# A minibinder on the strand edge and helices of a MaoC-like domain

The surface that this binder covers on its target, a MaoC-like domain-containing protein from Alicyclobacillaceae, consists of an exposed β-strand edge and the helices beside it. The 79-residue minibinder pairs its second strand with that edge, lays its second helix across the target's helices, and reaches the rim with its first and third helices. All structures and changes in binding described here are computational predictions, with no measurement to confirm them.

Target sequence: MKRQVEVGMELPELVKGPVTHTDLVKYSGASGDYNPIHTVESFAKAVGLGGVIAHGMLTMAYVGQLLTDYASNDADLVDYGVRFRSMVRPGDTITCKGTIVKVEPSDKGMLAYIQVQALTQNNEVVIKGNATLRFDR

Starting binder: DPVRISFDPETGFVRFRRGGSSRKEFARAAKRAWRRARRERDDGDDDEDDIQEAEAFVAILIAEFGLDPEDDDFFEFFE

A model of the two together, with the target as the first chain:
């Protein structure tokens, strides 16, 4: 029941994908973001992207799953922020990683501060960010 | 307690903050906020902000509920 949470611990990695064109169509539908750079190959090429690209926030969602999987029933994700560093394309596999960098007491238990990132199969960093999990006893 | 999402266009930073609500209360609030963001608001350039907000709420709901666009039933959550 008591979770051991210490500075330097790495979260279990989460691997998602390969991302498919259909995944992007579904994300567009759920979000209402119908920008054709995510779904129409000829348009994405015409604007200089070389092909369709994933929504950055799809990758943010996967890194969020890394955090909520680790939190399980023991913690809540209370603060989560990312920067998008490079593009994700259909066919890419996304590996999500996190490291605990600070732990401090809170009213109801403790707060864990986590640095996160996601990389493609080519070791390109697509997201960097940080998050806070609140562990209740 | 409401969910808050912010965008910093200079840095490209996207941030989510959650209040002190239970998981059930948070989930209901996030889904309501997603529905609100999906509805069009006539406000010129603010349509881009509404779309980005809806995308961010989709991302948070995917994370909190373990959803995956690859799953055949993905849209059942987003009716």
């Amino acid at each position: 029941m008591k979770r051991q949470v210490e500075v330097g611990m790495e979260l279990p990695e989460l691997v998602k994908g390969p991302v498919t064109h259909t995944d992007l169509v579904k994300y567009s539908g759920a979000s209402g973001d119908y920008n054709p750079i995510h779904t129409v190959e000829s348009f994405a090429k015409a604007v200089g992207l070389g092909g369709v690209i994933a929504h950055g926030m799809l990758t943010m969602a996967y890194v969020g799953q890394l955090l909520t999987d680790y939190a399980s029933n023991d913690a809540d994700l209370v603060d989560y922020g990312v920067r998008f560093r490079s593009m994700v394309r259909p066919g890419d596999t996304i590996t999500c990683k996190g490291t605990i960098v600070k732990v401090e007491p809170s009213d109801k238990g403790m707060l864990a501060y986590i640095q996160v990132q996601a990389l493609t199969q080519n070791n390109e960093v697509v997201i960097k960010g940080n998050a806070t999990l609140r562990f209740d006893r | 307690d409401p969910v808050r999402i912010s965008f910093d266009p200079e840095t490209g930073f996207v941030r989510f903050r959650r209040g002190g609500s239970s998981r059930k209360e948070f989930a209901r609030a996030a889904k309501r906020a997603w529905r609100r963001a999906r509805r069009e608001r006539d406000d010129g350039d603010d349509d881009e902000d509404d779309i980005q907000e809806a995308e961010a709420f989709v991302a948070i709901l995917i994370a909190e509920f373990g959803l995956d666009p690859e799953d055949d039933d993905f849209f059942e959550f987003f009716e």

Substitutions are always in the binder. Each variant is built from and compared with the reference, the best design so far, which is initially the starting binder.

## The first helix and the paired strand

R23G with D71P underperforms in silico by a wide margin. In the reference, binder Arg23 forms a salt bridge with target Asp76 and hydrogen-bonds to the backbone of Ser72 and Ala75, while the backbone of binder Asp71 bonds to target Lys26. Glycine removes the arginine's reach and proline constrains the loop. Either could be responsible, and the variant has no reliable pose to inspect.

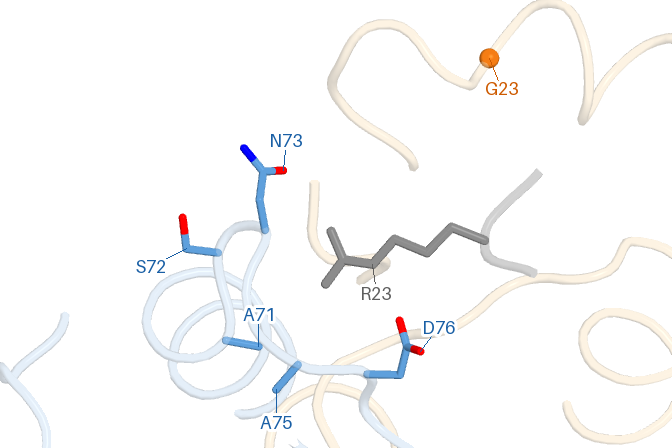
R23G overlaid on the reference pose near target Ser72, Ala75 and Asp76, with the old side chain gray, the new one orange and target residues blue. Dashes in these pictures mark polar contacts in a single prediction; the description keeps to bonds found in a majority of the models.

Combining F16Y and R23H gives a poorer predicted binder. Binder Phe16 pairs through its backbone with target Tyr80, and tyrosine adds a hydroxyl to its ring. Histidine is shorter than arginine and mostly uncharged. With the variant's placement uncertain, neither change can be singled out.

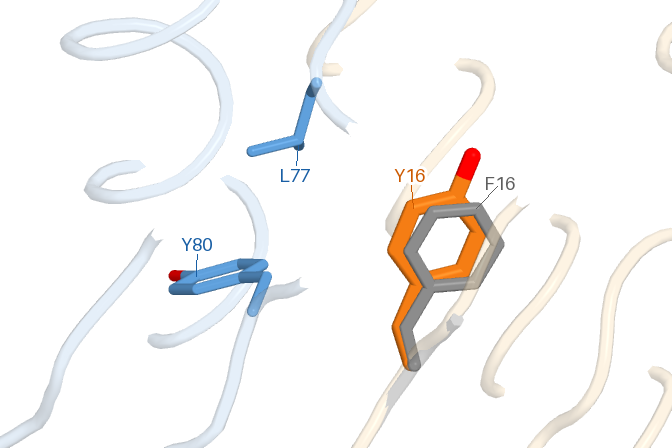
F16Y beside target Leu77 and Tyr80.

V14I leaves predicted affinity about the same and is not kept. Like valine, isoleucine rests against target Met57, Met60 and Phe84 and pairs with the backbone of Val82, so this greasy site seems to accept either β-branched residue. Binder Arg23 loses its salt bridge to target Asp76 at no evident net cost.

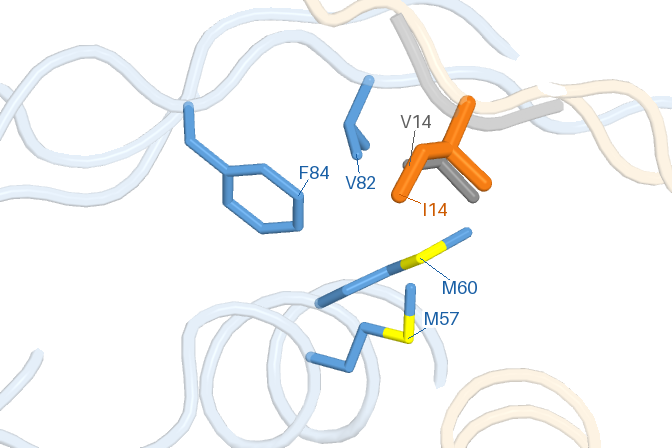
V14I among target Met57, Met60, Val82 and Phe84.

## The second helix and the loop beyond it

With L67F and F74Y, predicted affinity decreases sharply. Binder Leu67 makes a backbone hydrogen bond to target Gln65, and binder Phe74 lies against target Lys26 and Ala30. Both replacements add bulk, and the tyrosine adds polarity, but the model cannot place this variant convincingly enough to show which matters.

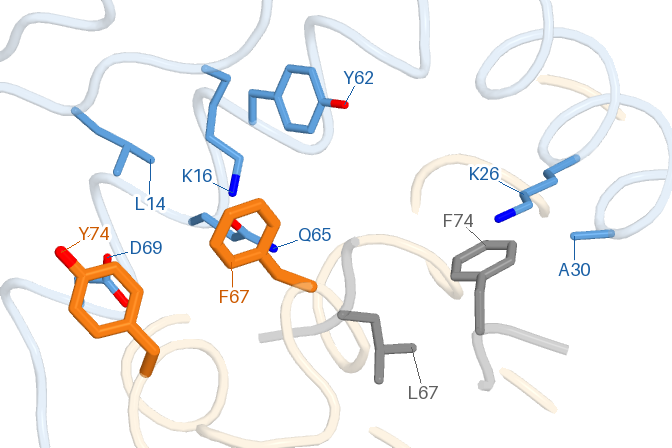
L67F and F74Y overlaid on the reference pose near target Lys26, Ala30 and Gln65.

A63E is a far poorer predicted binder. Binder Ala63 sits against target Gly64 and Gln65, with a backbone hydrogen bond to Thr68. An alanine facing a glycine lets helices approach closely, probably leaving no room for a long, charged side chain. No dependable pose emerges to confirm this.

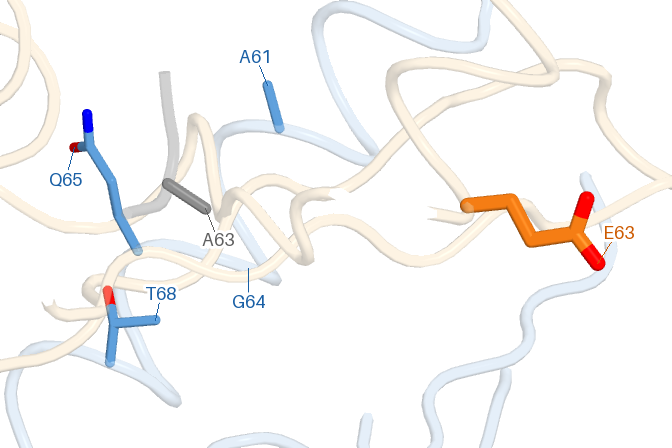
A63E overlaid on the reference pose near target Gly64, Gln65 and Thr68.

I62M also underperforms heavily in silico. Binder Ile62 fits against target Tyr27, Ala61 and Gln65. Methionine is similarly hydrophobic but longer, unbranched and more flexible, and the docking becomes uncertain with it. The site appears to select for shape as well as greasiness.

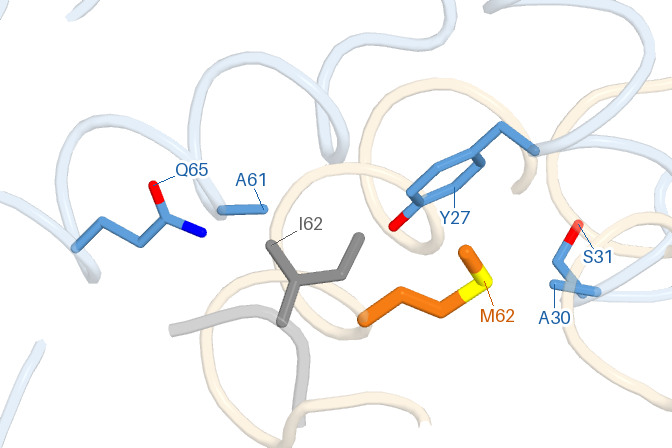
I62M overlaid on the reference pose near target Tyr27, Ala61 and Gln65.

E55S produces a large increase in predicted affinity and becomes the reference. Binder Glu55 lies against target Tyr27, Ser31, Asp33 and Met57, which puts its negative charge close to that of Asp33. Serine keeps the backbone hydrogen bond to Tyr27 and the contact with Met57 while giving up the rest. Relief of charge repulsion, and perhaps of crowding, likely outweighs the lost packing.

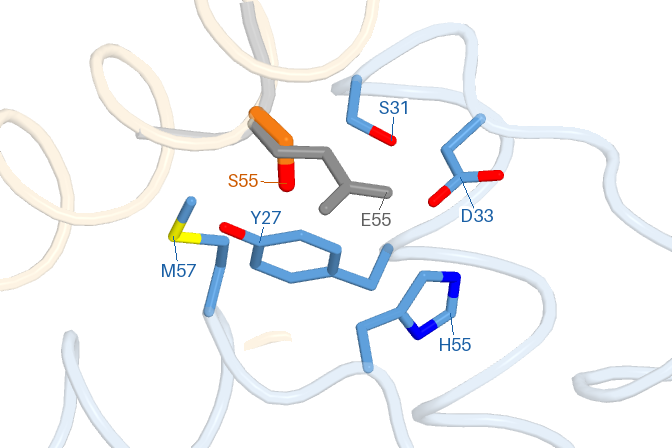
E55S near target Tyr27, Ser31, Asp33 and Met57.

## The strand pairing and its flanks

The variant carrying F13S and R41I outperforms the reference in silico and replaces it. Binder Phe13 covers target Gly81, Val82 and Arg83, whereas serine only grazes the latter two. Binder Arg41 has no lasting target contact, but isoleucine there meets target Gly32. Binder Thr11 and Arg15 also gain packing on target Arg83 and Tyr80, respectively. The aromatic ring seems dispensable, although the gain cannot be assigned to either substitution.

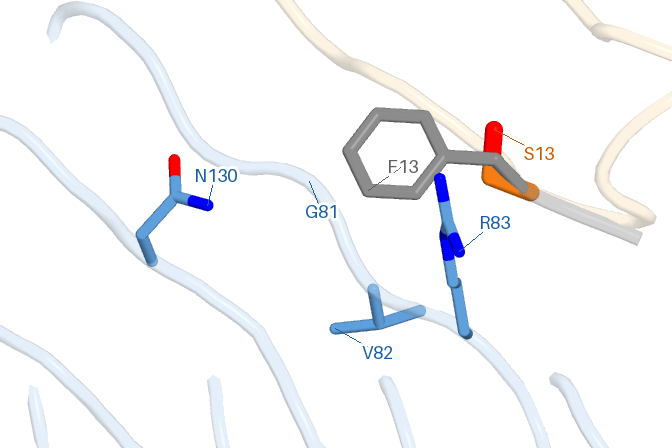
F13S beside target Gly81, Val82 and Arg83.

Predicted affinity decreases steeply with F16L and L67F together. Leucine at binder position 16 preserves the pairing with target Tyr80 but loses the contact that Phe16 makes with target Leu77 in this reference. Binder Phe67 lacks the leucine's backbone bond to target Gln65, and binder Arg23 releases target Ala75 and Asp76. The damage may therefore be spread over separate regions.

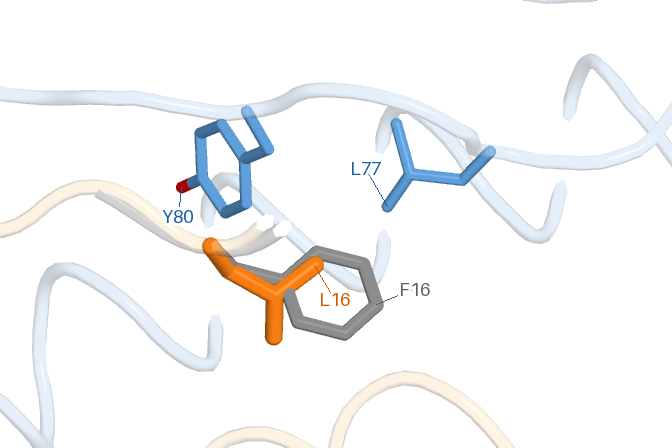
F16L beside target Leu77 and Tyr80.

E64Q with F78L makes a much poorer predicted binder. Binder Glu64 only brushes target Thr68 and Leu77, and glutamine retains just the light contact with Thr68. Binder Phe78 rests on target Ala30, which leucine scarcely reaches. Binder Glu70 also comes near the like-charged target Asp23. These modest changes do not fully explain so large a loss.

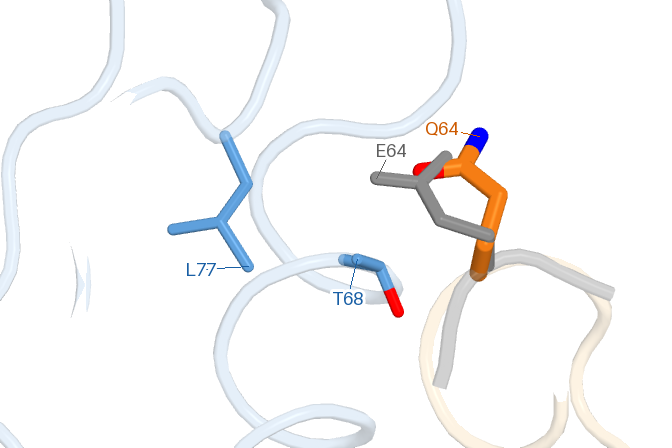
E64Q near target Thr68 and Leu77.

L67F alone underperforms in silico. The backbone bond to target Gln65 survives this time, but binder Asp71 loses its bond to target Lys26, binder Phe75 leaves target Ala30, and binder Glu70 approaches target Asp23. The larger ring may disturb the loop and the helix that follows, consistent with the losses in both paired variants containing it.

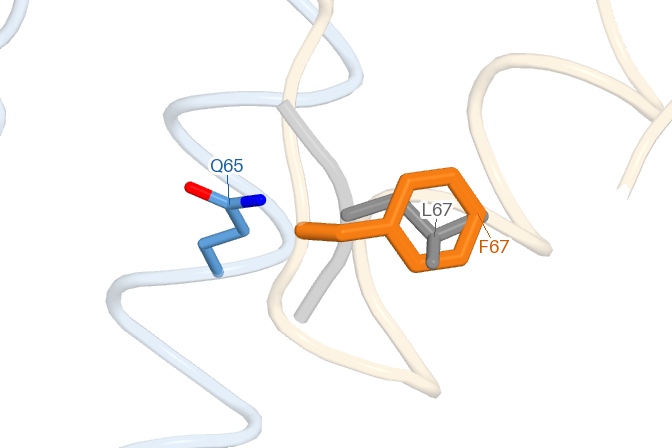
L67F next to target Gln65.

On its own, F16L decreases predicted affinity. The leucine stays paired with target Tyr80 but touches Met60 in place of Leu77, and binder Arg23 again lets go of target Ala75 and Asp76. The phenylalanine ring probably fills the space beside the strand better. F16L and L67F are thus each unfavorable, and more so together.

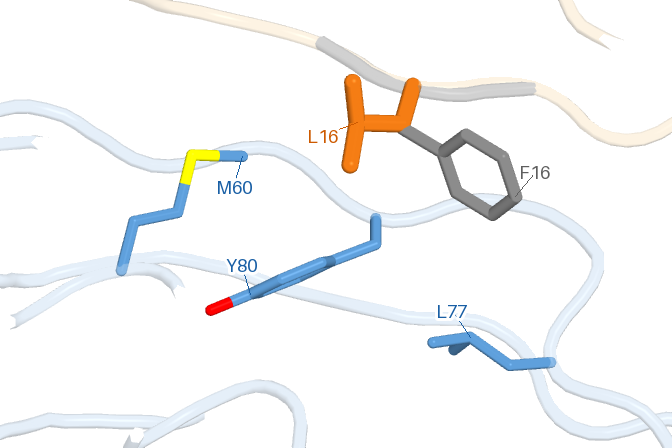
F16L among target Met60, Leu77 and Tyr80.

T11E brings no appreciable change in predicted affinity, and the reference stands. Binder Thr11 leans on target Arg83, and glutamate turns that contact into a salt bridge. An ion pair on a loop may gain little because both partners already interact well with water.

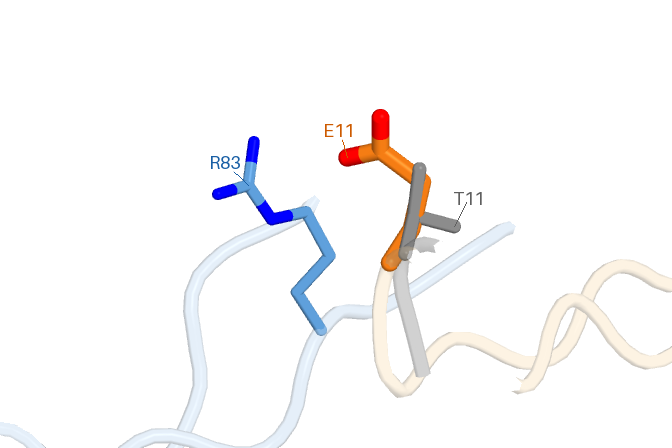
T11E next to target Arg83.

Together, F16I and I62F underperform severely in silico. Binder Ile16, like leucine before it, touches target Met60 without reaching Leu77. Binder Phe62 keeps the contacts with target Tyr27 and Ala61 and the backbone bond to Gln65, but neither it nor binder Ala63 packs against Gln65 any longer. Both positions look sensitive to shape, as their single substitutions suggest, though their shares of this loss are unknown.

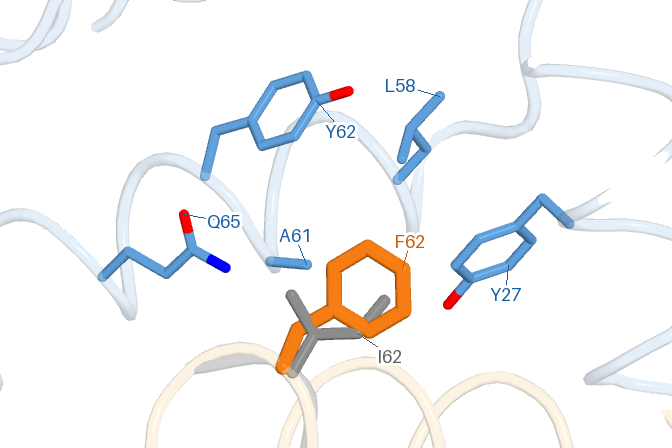
I62F among target Tyr27, Ala61 and Gln65.

## The ends of the strand and the rim

G12D with F75L is a better predicted binder and becomes the reference. Binder Gly12 hardly touches target Arg83 and Phe84, whereas aspartate packs against Phe84 and forms a backbone hydrogen bond with it, extending the strand pairing. Binder Leu75 keeps the phenylalanine's contacts with target Lys26 and Ala30 but not Gly29. The longer pairing is a plausible cause, although neither substitution is tested alone. The gain comes despite binder Arg23 losing its bonds to target Ala75 and Asp76.

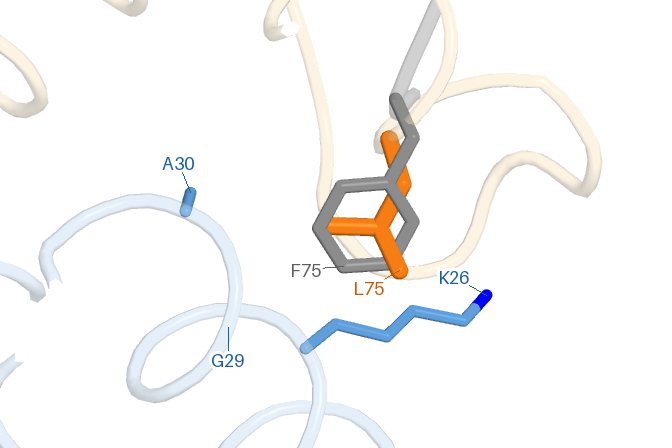
F75L near target Lys26, Gly29 and Ala30.

R17K performs on a par with the reference in silico and is not adopted. Binder Arg17 forms a salt bridge with target Asp79, while lysine merely rests against it. The positive charge remains, and binder Arg15 also pairs with Asp79, which may explain the tolerance.

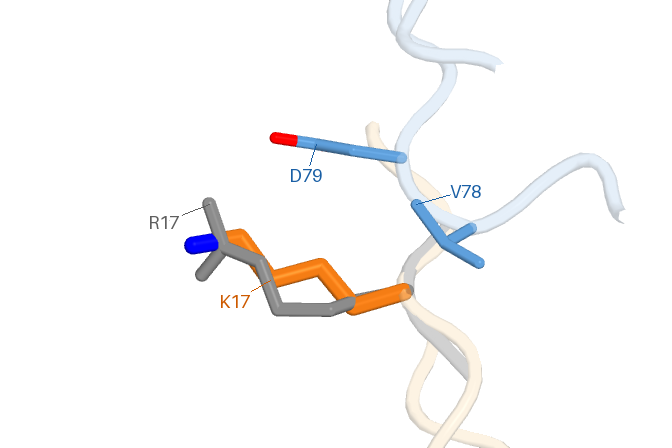
R17K beside target Val78 and Asp79.

For R38S with A63N, predicted affinity decreases greatly. Binder Arg38 hydrogen-bonds to the backbone of target Gly29 and Ala30 and lies over Ser31 and Gly32, a span too long for serine. Asparagine enlarges binder position 63, as glutamate did, where it faces target Gly64. Either change could be harmful, and no trustworthy pose is available to separate them.

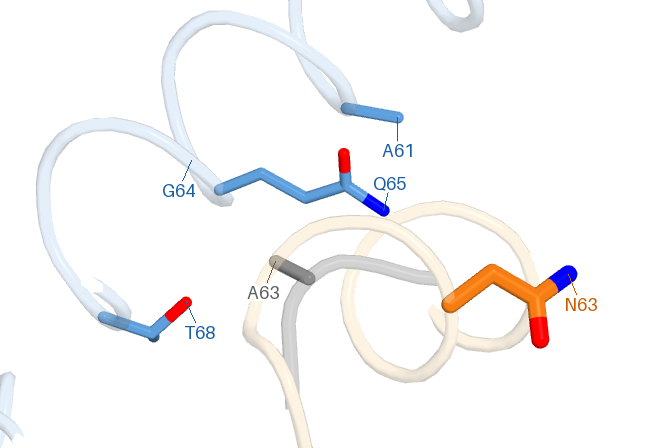
A63N overlaid on the reference pose near target Gly64, Gln65 and Thr68.

G66R is neither a better nor a poorer predicted binder and is not carried forward. Binder Gly66 just skims target Gln65, while arginine reaches target Asp69 to form a salt bridge. Binder Arg23 also regains its bonds to target Ala75 and Asp76. As with T11E, added charge pairing at the periphery seems to yield little.

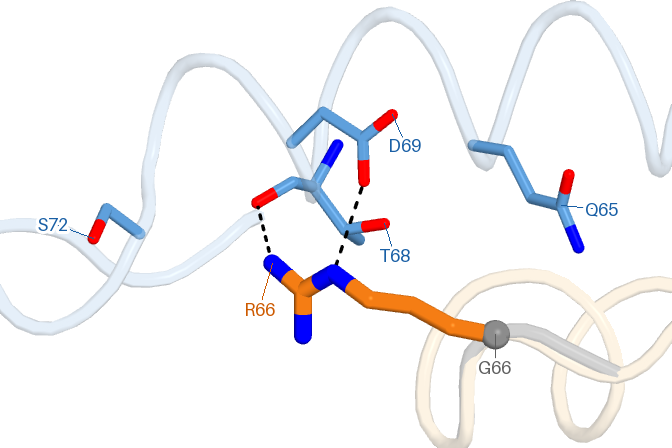
G66R near target Gln65, Thr68 and Asp69.

With F77V, predicted affinity is essentially unchanged, and the reference is retained. Neither phenylalanine nor valine at this position in the binder's third helix makes a persistent target contact, which probably accounts for the indifference.

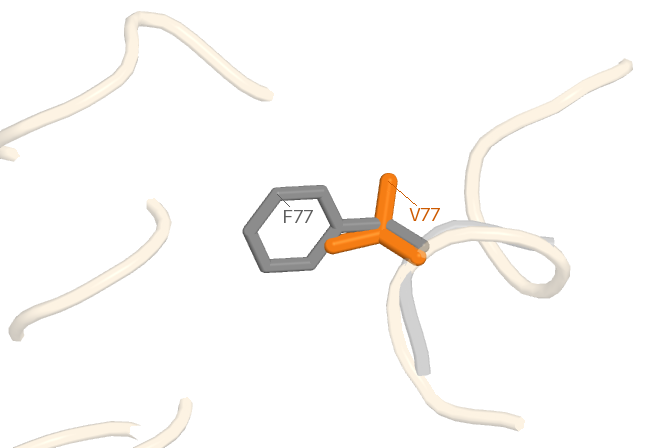
F77V, with no target residue close enough to be drawn.

## The interface as a whole

The best design carries G12D, F13S, R41I, E55S and F75L. It is a far better predicted binder than the starting design, and its interface is modelled with confidence.

Final binder: DPVRISFDPETDSVRFRRGGSSRKEFARAAKRAWRRARREIDDGDDDEDDIQEASAFVAILIAEFGLDPEDDDFLEFFE

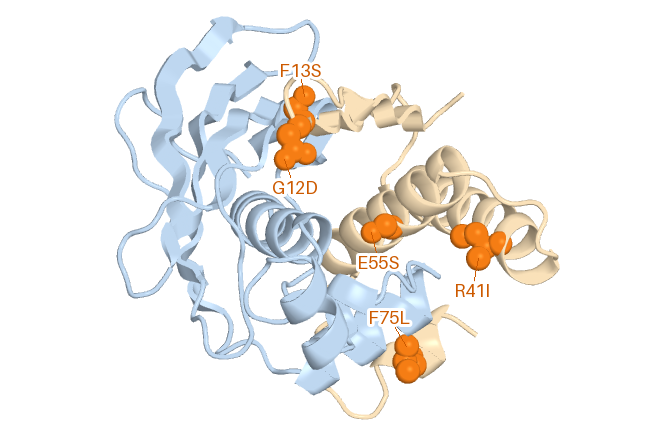
The final complex, with the target pale blue, the binder pale orange and side chains that differ from the start shown as orange spheres.

Along the target's strand edge, the predictions favor backbone pairing from binder Asp12, Val14, Phe16 and Arg18 to target Phe84, Val82, Tyr80 and Val78, respectively. Binder position 14 takes valine or isoleucine against target Met57 and Met60. Position 16 does best with phenylalanine among the residues tried, while position 13 can be small. Basic binder residues complement target Asp76 and Asp79, with lysine serving as well as arginine at position 17.

Against the target's helices, the predictions favor close fit. Binder position 55 prefers a small, neutral serine to an acid beside target Asp33. Position 62 prefers isoleucine against target Tyr27 and Ala61, position 63 alanine opposite target Gly64, and loop position 67 leucine over phenylalanine. The best design also keeps Arg23 and Arg38 bonded to the target backbone, and hydrophobic residues at binder positions 74, 75 and 78 over target Ala30, although none of these is tested in isolation.

The changes to avoid, on these predictions, are negative charge near target Asp33, added bulk or altered shape where the helices meet, and smaller aliphatic residues at binder position 16. Extra salt bridges at the rim are tolerated but bring no clear predicted gain.